# Fitting a nanobody to the N-acetyltransferase YhbS

A tryptophan sits on a β-strand of the target, offering a broad aromatic face on a surface rich in charged side chains. The target is YhbS, a predicted N-acetyltransferase from Actinomycetes, and the sequence used may be just one domain of it. The binder is a nanobody. All structures and binding effects here were computed, not measured, and may be mistaken.

Target sequence: MHASLTIRPCLPADAEYVVALKERTMRPDLERLGRWHAERSRTRVLAAFSIEHTRIIELDGEPVGSVSLRPTDEAWWLELFYLEPSTQGRGVGSAVLERLLAETDATGATVRLDVLQGSRARSLYERHGFVFDSEDEIDVFLVRRPAA

Starting nanobody: EVQLVESGGGLVQPGGSLTLSCAASGFTISYAAMAWYRQAPGKKRELVAGITSAGEAFYMDSVKGRFTISRDNAKNSVYLQMNSLRAEDTAVYYCATLGVFGPRGRPLGEGNYLWGQGTLVTVSS

A model of the two together, with the target as the first chain:
């Protein structure tokens, strides 16, 4: 039986949670790519964290992840999408993504994101309709057009 | 090529002032959040001050009220005015990009890793 899954608006205090969550979830891949630096990682999270667009993922009222969905003129950007390692592989990522993409489909919006080269997360996104857009040595950029 | 170049470091007595400069080339800082970090011998590199693309500044507690970060997008430059310097401010100071958004709000990925070579500030009598 799945715990109760809630995606709630963030509070200012959640910013430091997301900083720590990024370290727990992204550090192995960033180290593999030669791009891990703790203070830079913290600063990039704080710059992207947005009261308006960032939400906290909870199971039975306990924080287990984050996600941000930021609109621009051309697309919505899916950012800061992290799940605690103990929560990964349990269908939570797919459930969250389905809810978010239902929201963006209702508005007719295109969704964009980037994943790290070699990240296991890429297959999750591709199963939900994201396709390759561009890449560099470190990042792969994916795009999903709204469902008809 | 994409670069950040720091300048303005030097030897200063306690209570003195310095202005550090950071010139960016190969990209525009107009959409970037920028920061100054510092690293003292044997210590981890730490955030000193940051400034958003909209011009909002934030500081570590120990420098608040003494240091001022600013940006001049027309000169593609960021500055750190350091006043009331103390011995514990001795460090190599680095300019860096933070989480940044390019034209039309596209995020710059983790491959956009920019640090300068640093500029040494020594506060000593």
């Amino acid at each position: 039986m799945h715990a109760s899954l809630t995606i709630r608006p963030c509070l200012p205090a959640d910013a430091e949670y997301v900083v720590a969550l990024k370290e727990r979830t992204m550090r192995p891949d960033l180290e593999r790519l030669g791009r891990w630096h703790a203070e830079r990682s913290r600063t990039r999270v704080l710059a992207a964290f947005s009261i308006e667009h960032t939400r906290i993922i909870e199971l039975d009222g306990e924080p287990v992840g984050s996600v941000s969905l930021r609109p621009t003129d051309e697309a919505w950007w899916l950012e800061l999408f992290y799940l605690e390692p103990s929560t990964q592989g349990r269908g939570v990522g797919s459930a969250v993504l389905e809810r978010l993409l239902a929201e963006t489909d209702a508005t007719g919006a295109t969704v964009r994101l980037d994943v790290l080269q070699g990240s296991r997360a890429r297959s999750l996104y591709e199963r939900h309709g994201f396709v390759f857009d561009s890449e560099d040595e470190i990042d792969v950029f994916l795009v999903r057009r709204p469902a008809a | 090529e994409v670069q950040l170049v720091e300048s303005g470091g030097g030897l200063v007595q306690p209570g003195g002032s310095l202005t550090l400069s950071c010139a960016a080339s190969g990209f525009t800082i107009s959409y970037a959040a920028m920061a100054w970090y510092r690293q003292a011998p044997g210590k981890k590199r730490e955030l000193v001050a940051g400034i958003t693309s909209a011009g909002e500044a934030f500081y570590m507690d120990s420098v608040k009220g003494r240091f001022t970060i600013s940006r001049d997008n027309a000169k593609n430059s960021v500055y750190l005015q350091m006043n009331s310097l103390r011995a514990e401010d001795t460090a190599v100071y680095y300019c860096a990009t933070l989480g940044v958004f390019g034209p039309r709000g596209r995020p710059l990925g983790e491959g956009n890793y920019l640090w300068g070579q640093g500029t040494l500030v020594t506060v000593s009598s």

Residues are numbered sequentially along each chain, without an antibody numbering scheme. In each round, a script made substitutions in the best design so far.

## The CDR3 loop

Round 1 combined L98Y and E110P in the binder's CDR3, and the variant ranked lower than the start. One substitution enlarged a hydrophobic side chain, and the other traded a negative charge for a rigid ring. The model could not place either design reliably on the target, so no contact explained the loss, and both substitutions were dropped.

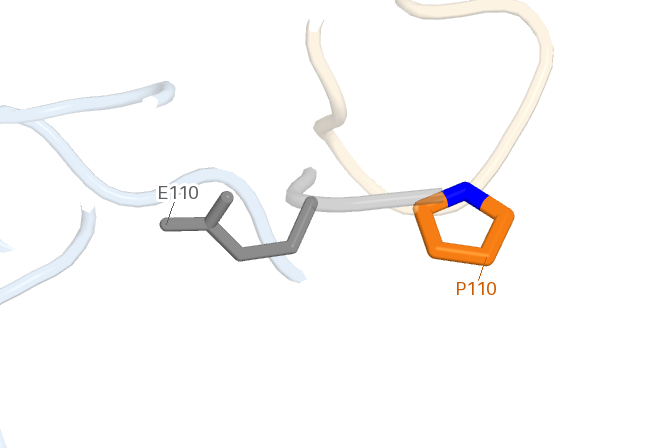
E110P is shown with the old binder laid onto the new pose and no target residue near enough to draw; in close-ups, the old side chain is gray, the new one orange and target residues blue. Only one of the repeated predictions is pictured each time, with dashes for its possible hydrogen bonds; some don't hold up in repeat predictions, and the text doesn't count them.

In round 2, Y113F left predicted binding about the same. Removing the hydroxyl from this CDR3 tyrosine left the binder's placement uncertain, and the starting design was retained.

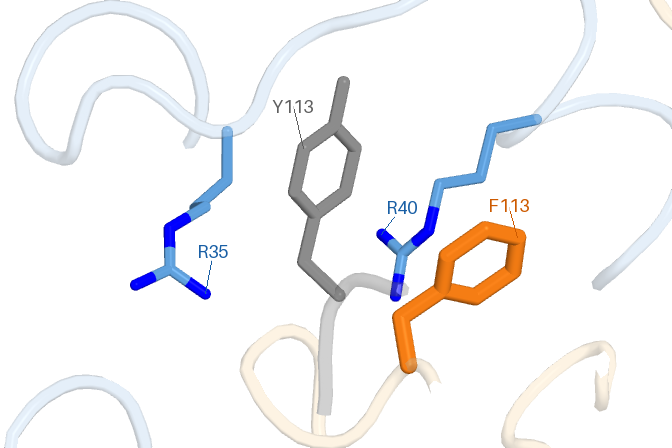
Y113F is shown with target residues R35 and R40.

Round 3 paired R104H with P107M, which made the nanobody less likely to bind, by the model. CDR3 gave up a dependable positive charge and a proline's backbone restraint. With no trustworthy pose before or after, the cost could not be assigned to either, and neither was kept.

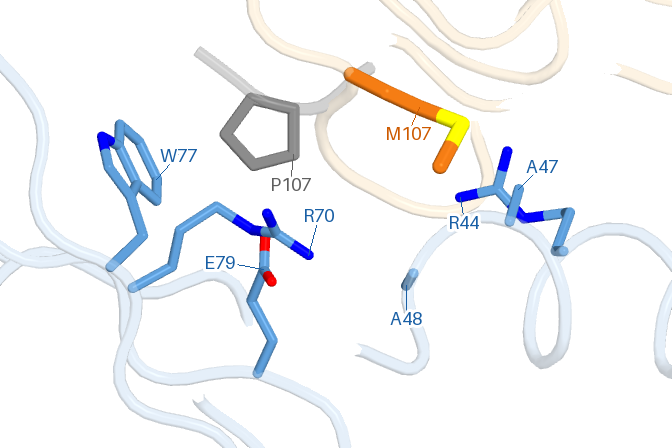
P107M is shown with target residues R44, A47, A48, R70, W77 and E79.

## Position 54 in CDR2

Round 4 introduced A54E, and the design ranked far higher. For the first time, the model settled on a pose. The new glutamate lay against target S50 and hydrogen-bonded both to that serine and to the backbone of target I51.

A carboxylate can accept hydrogen bonds from a loop's hydroxyls and exposed amides, which alanine's methyl group cannot do. That probably anchored CDR2, despite the nearby negative charge of target E52. A54E was carried forward.

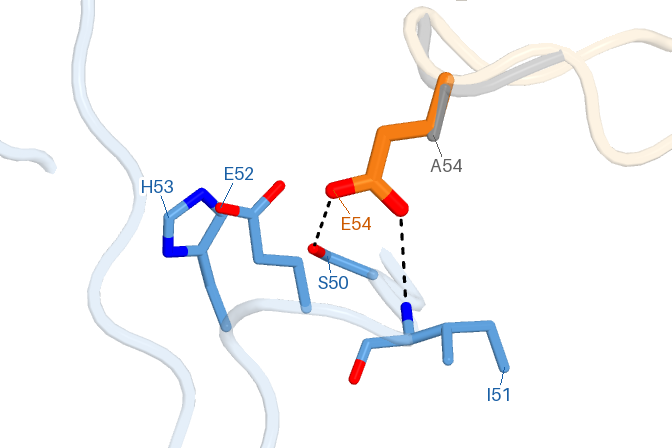
A54E is shown with target residues S50, I51, E52 and H53, with the old binder laid onto the new pose.

## CDR3 positions 109 and 110

With G109I in round 5, predicted binding became far weaker. The binder's glycine had made a backbone hydrogen bond to target R44, whereas the isoleucine variant had no reliable placement. Glycine permits tight turns and close approaches, and a β-branched side chain may have prevented the shape needed here. Glycine stayed.

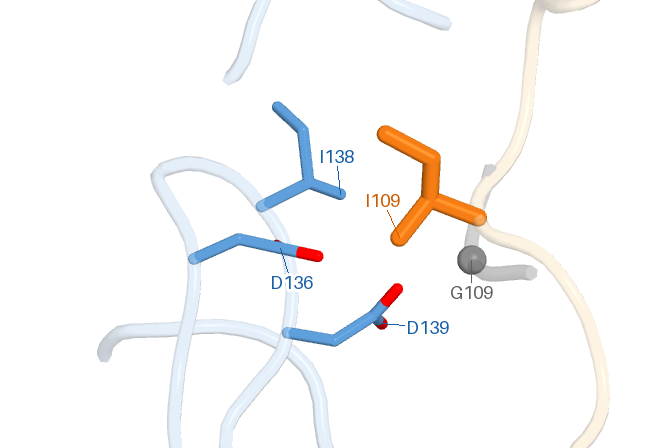
G109I is shown with target residues D136, I138 and D139.

Round 6 tried E110P alone, and it was predicted to be very harmful. Binder E110 had formed salt bridges with target K22 and R44, rested against target L30, R44 and L116, and hydrogen-bonded through its backbone to target D139. With proline, the pose became uncertain. Proline lacks both the charge and the backbone NH, and also restricts the loop, so several causes were plausible. It was discarded.

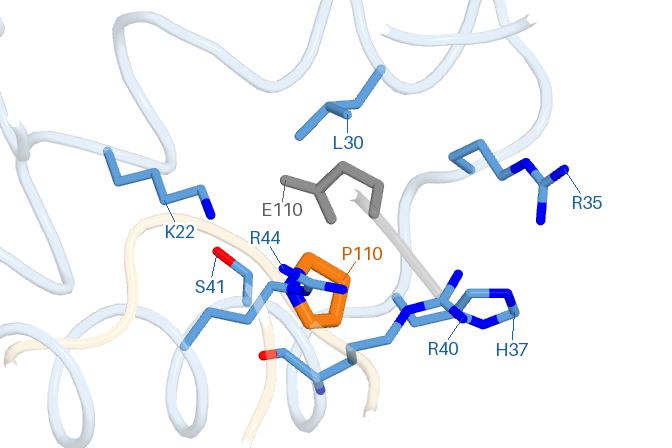
E110P is shown with target residues including K22, L30, R40 and R44, with the variant laid onto the earlier design's pose.

Round 7 put E110N at the same position and ranked far lower than the best design so far. Again the model lost track of the pose. Asparagine is polar and has an ordinary backbone, but it is shorter than glutamate and neutral. Taken together, the two variants suggested that a negative charge reaching the target's basic residues was what mattered. Binder E110 remained.

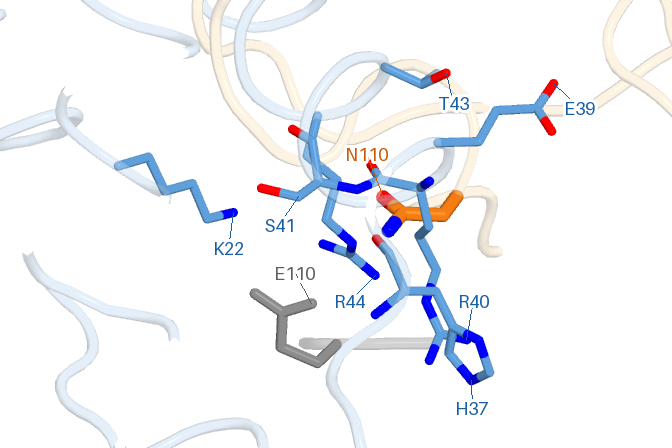
E110N is shown with target residues including K22, R40, T43 and R44, with the variant laid onto the earlier design's pose.

## CDR3 position 101

In round 8, F101E made the nanobody much less likely to bind, by the model. The phenylalanine had lain against target R70 and T72, and the glutamate variant could not be placed with confidence. An acid near an arginine looks attractive, but arginine also offers a flat guanidinium group and an aliphatic stalk, which a ring may have suited better. The substitution was dropped.

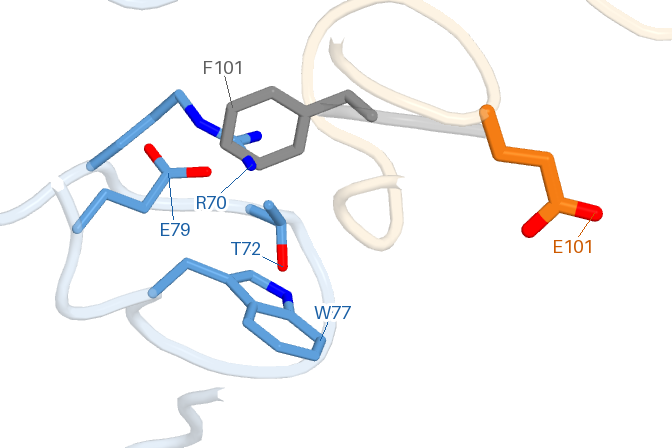
F101E is shown with target residues R70, T72, W77 and E79.

Round 9 tested F101Y, and predicted binding was far weaker. Although the ring survived, the defined pose against target R70 and T72 did not. Both replacements added polar oxygen, so the position may have had little tolerance for burying a polar group, though the contacts did not establish this. Phenylalanine was retained.

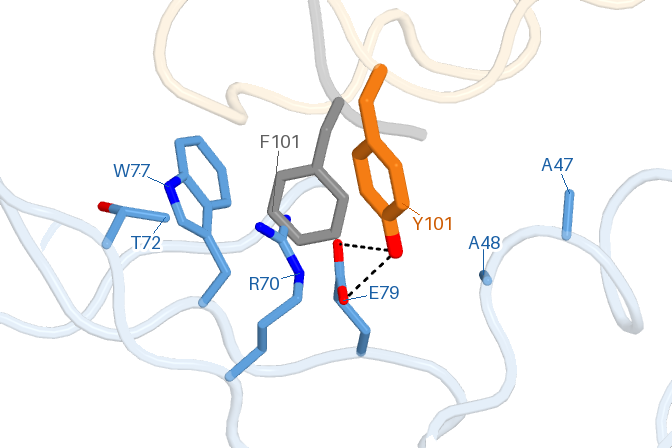
F101Y is shown with target residues A47, A48, R70, T72, W77 and E79.

## CDR2 and CDR3 against the target's loops

Round 10 brought E56N in CDR2 together with G111Y in CDR3, and the pair was predicted to be helpful. Binder E56 had made no consistent contact, while N56 just grazed target I51. Binder G111 had only brushed target R40, while Y111 lay against target R35. Elsewhere, binder E110 stopped packing against target R44.

A tyrosine against an arginine is a favorable pairing, and removing an acid near target E52 could also have eased repulsion. Neither substitution was tested alone, so the credit belonged to the pair. Both were carried forward.

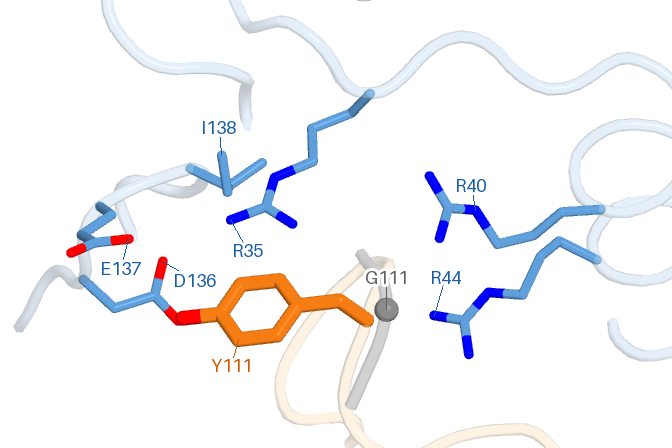
G111Y is shown with target residues R35, R40, R44, D136, E137 and I138.

E54V, in round 11, ranked far lower. By then the binder's glutamate was hydrogen-bonding to target S50 and to the backbone of target I51 and E52. With valine, no dependable pose remained. Like the original alanine, valine has no side-chain hydrogen-bond acceptor, which supported the idea of a polar anchor worth more than any relief from like charges. Glutamate stayed.

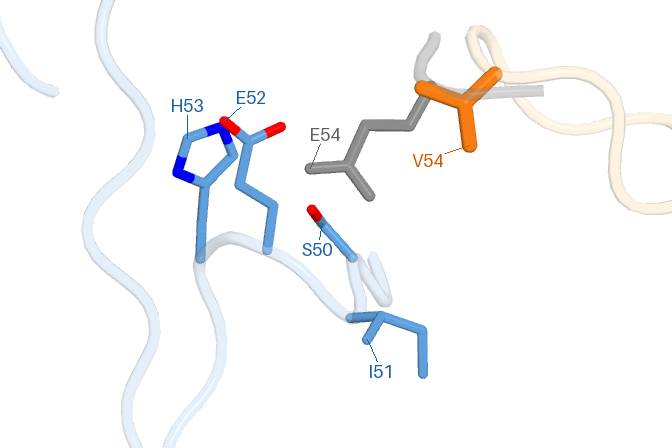
E54V is shown with target residues S50, I51, E52 and H53.

## CDR3 beside the target's strands

Round 12 made R104S, and predicted binding weakened. Arginine and serine alike only skimmed target E74, so the direct contacts did not explain the result. Longer-range attraction to the target's acidic residues, or an effect on loop shape, was possible. The arginine was kept.

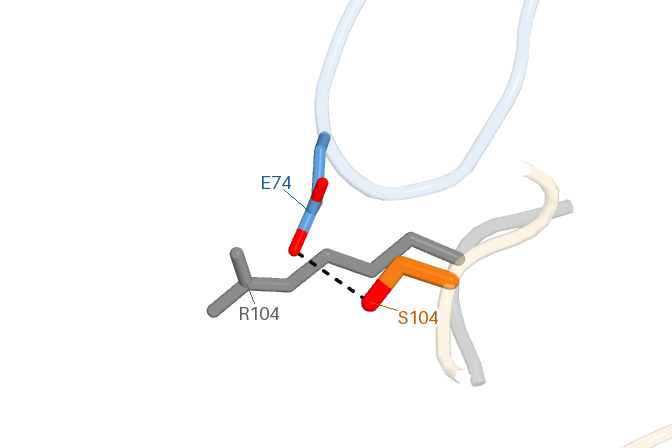
R104S is shown with target residue E74.

In round 13, G105L made the design more likely to bind, by the model. The glycine had lightly touched target W77, the leucine found no consistent partner, and binder R106 lost its salt bridge to target D133. These contacts did not account for the gain, although replacing glycine may have narrowed the loop's range of shapes. G105L joined the best design so far.

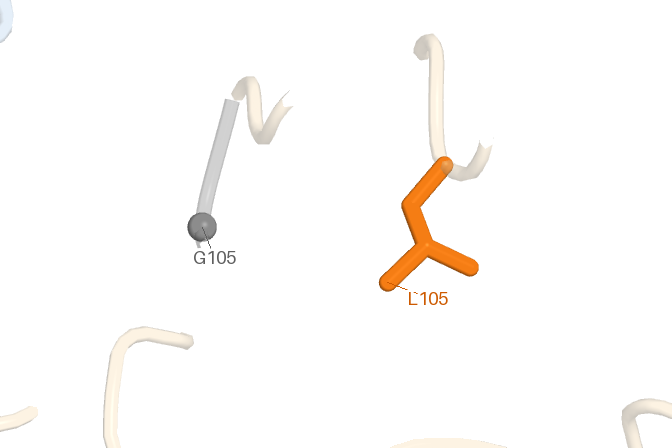
G105L is shown with the old binder laid onto the new pose and no target residue near enough to draw.

V100P followed in round 14 and ranked higher. Valine had scarcely reached target R70, whereas proline packed against it. Binder R104 also gained a backbone hydrogen bond to target W77 and came to rest against target R112, despite their shared positive charge. Meanwhile, binder Y31 in CDR1 lost its hydrogen bonds to target R70 and D73 and its packing against target T72.

Proline plausibly stiffened CDR3 in a shape that fitted these strands, at some expense to CDR1. It was carried forward.

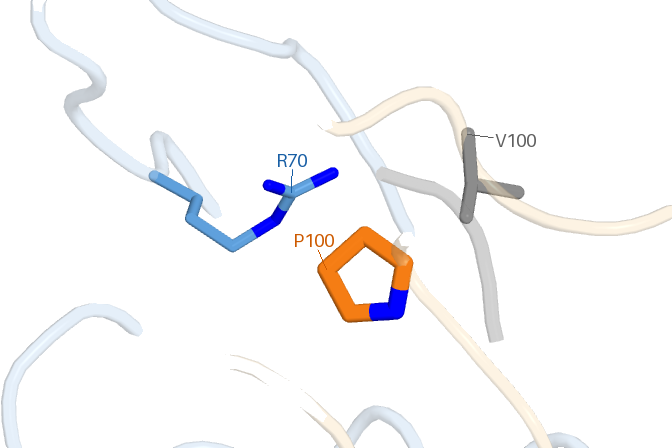
V100P is shown with target residue R70, with the old binder laid onto the new pose.

## The base of CDR3 and the target's helix

Round 15 tried Y113K, which was predicted to be harmless but no improvement. The tyrosine had made only glancing contact with target R44, and the lysine had no steady partner, while binder L98 picked up packing against target T43. As with Y113F earlier, the indifference suggested a peripheral position. The best design so far kept its tyrosine.

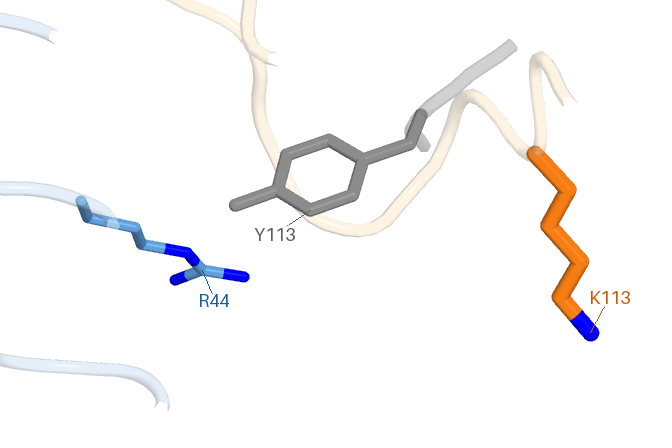
Y113K is shown with target residue R44.

Round 16 combined A33G in CDR1 with L98F in CDR3, and predicted binding was much weaker. Both original residues had packed against target A47. Glycine hardly reached it, while phenylalanine spread across target T43, R44 and A47. Binder Y31 regained contact with target T72 and D73, but binder R104 lost its hold on target W77 and R112.

This partly reversed the rearrangement of round 14. The larger ring may have displaced CDR3, or the missing methyl group may have loosened the fit; the pair did not separate these explanations. Neither substitution was kept.

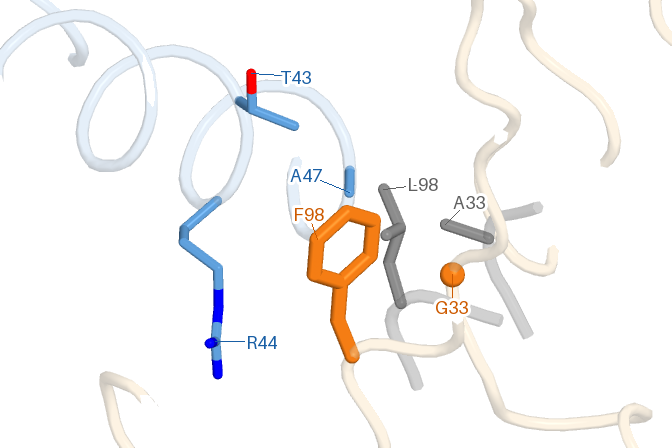
L98F and A33G are shown with target residues T43, R44 and A47.

## The whole interface

The best design overall came from round 14 and carried A54E, E56N, V100P, G105L and G111Y. It ranked far higher than the start, and its predicted interface was confident.

Final nanobody: EVQLVESGGGLVQPGGSLTLSCAASGFTISYAAMAWYRQAPGKKRELVAGITSEGNAFYMDSVKGRFTISRDNAKNSVYLQMNSLRAEDTAVYYCATLGPFGPRLRPLGEYNYLWGQGTLVTVSS

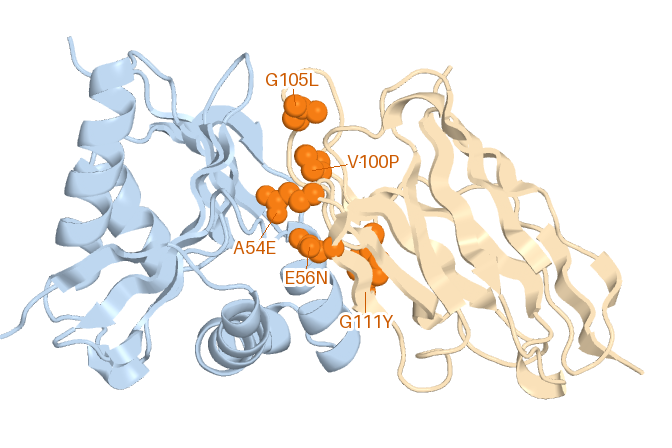
The final complex is shown with the target in pale blue, the binder in pale orange and the side chains that differ from the start as orange spheres.

The predictions favored a hydrogen-bond acceptor at binder position 54, where glutamate engaged the target loop from S50 to E52. They also favored an acid at binder position 110, although its salt-bridge partner had shifted to target R40 in the final model. Beside it, binder Y111, favored together with N56, packed against and hydrogen-bonded to target R35.

On the helix, target A47 was surrounded by binder A33, T52, F58 and L98, and the alanine and leucine pairing was preferred to glycine and phenylalanine. Along the strands, the model favored proline at binder position 100 against target R70, and arginine at 104, which ended in a salt bridge with target D133. Binder L105 finally rested against target T72, while binder R106 and P107 covered target W77.

The changes to avoid, by these predictions, were a small nonpolar residue at binder position 54, loss of the charge at 104 or 110, a branched side chain in place of G109, and a more polar replacement for F101, even though that ring was not among the final contacts. Overall, the model favored a binder with glutamate anchors in CDR2 and CDR3, close packing around target A47, and a CDR3 that was restrained at positions 100 and 105 but kept its glycine at 109.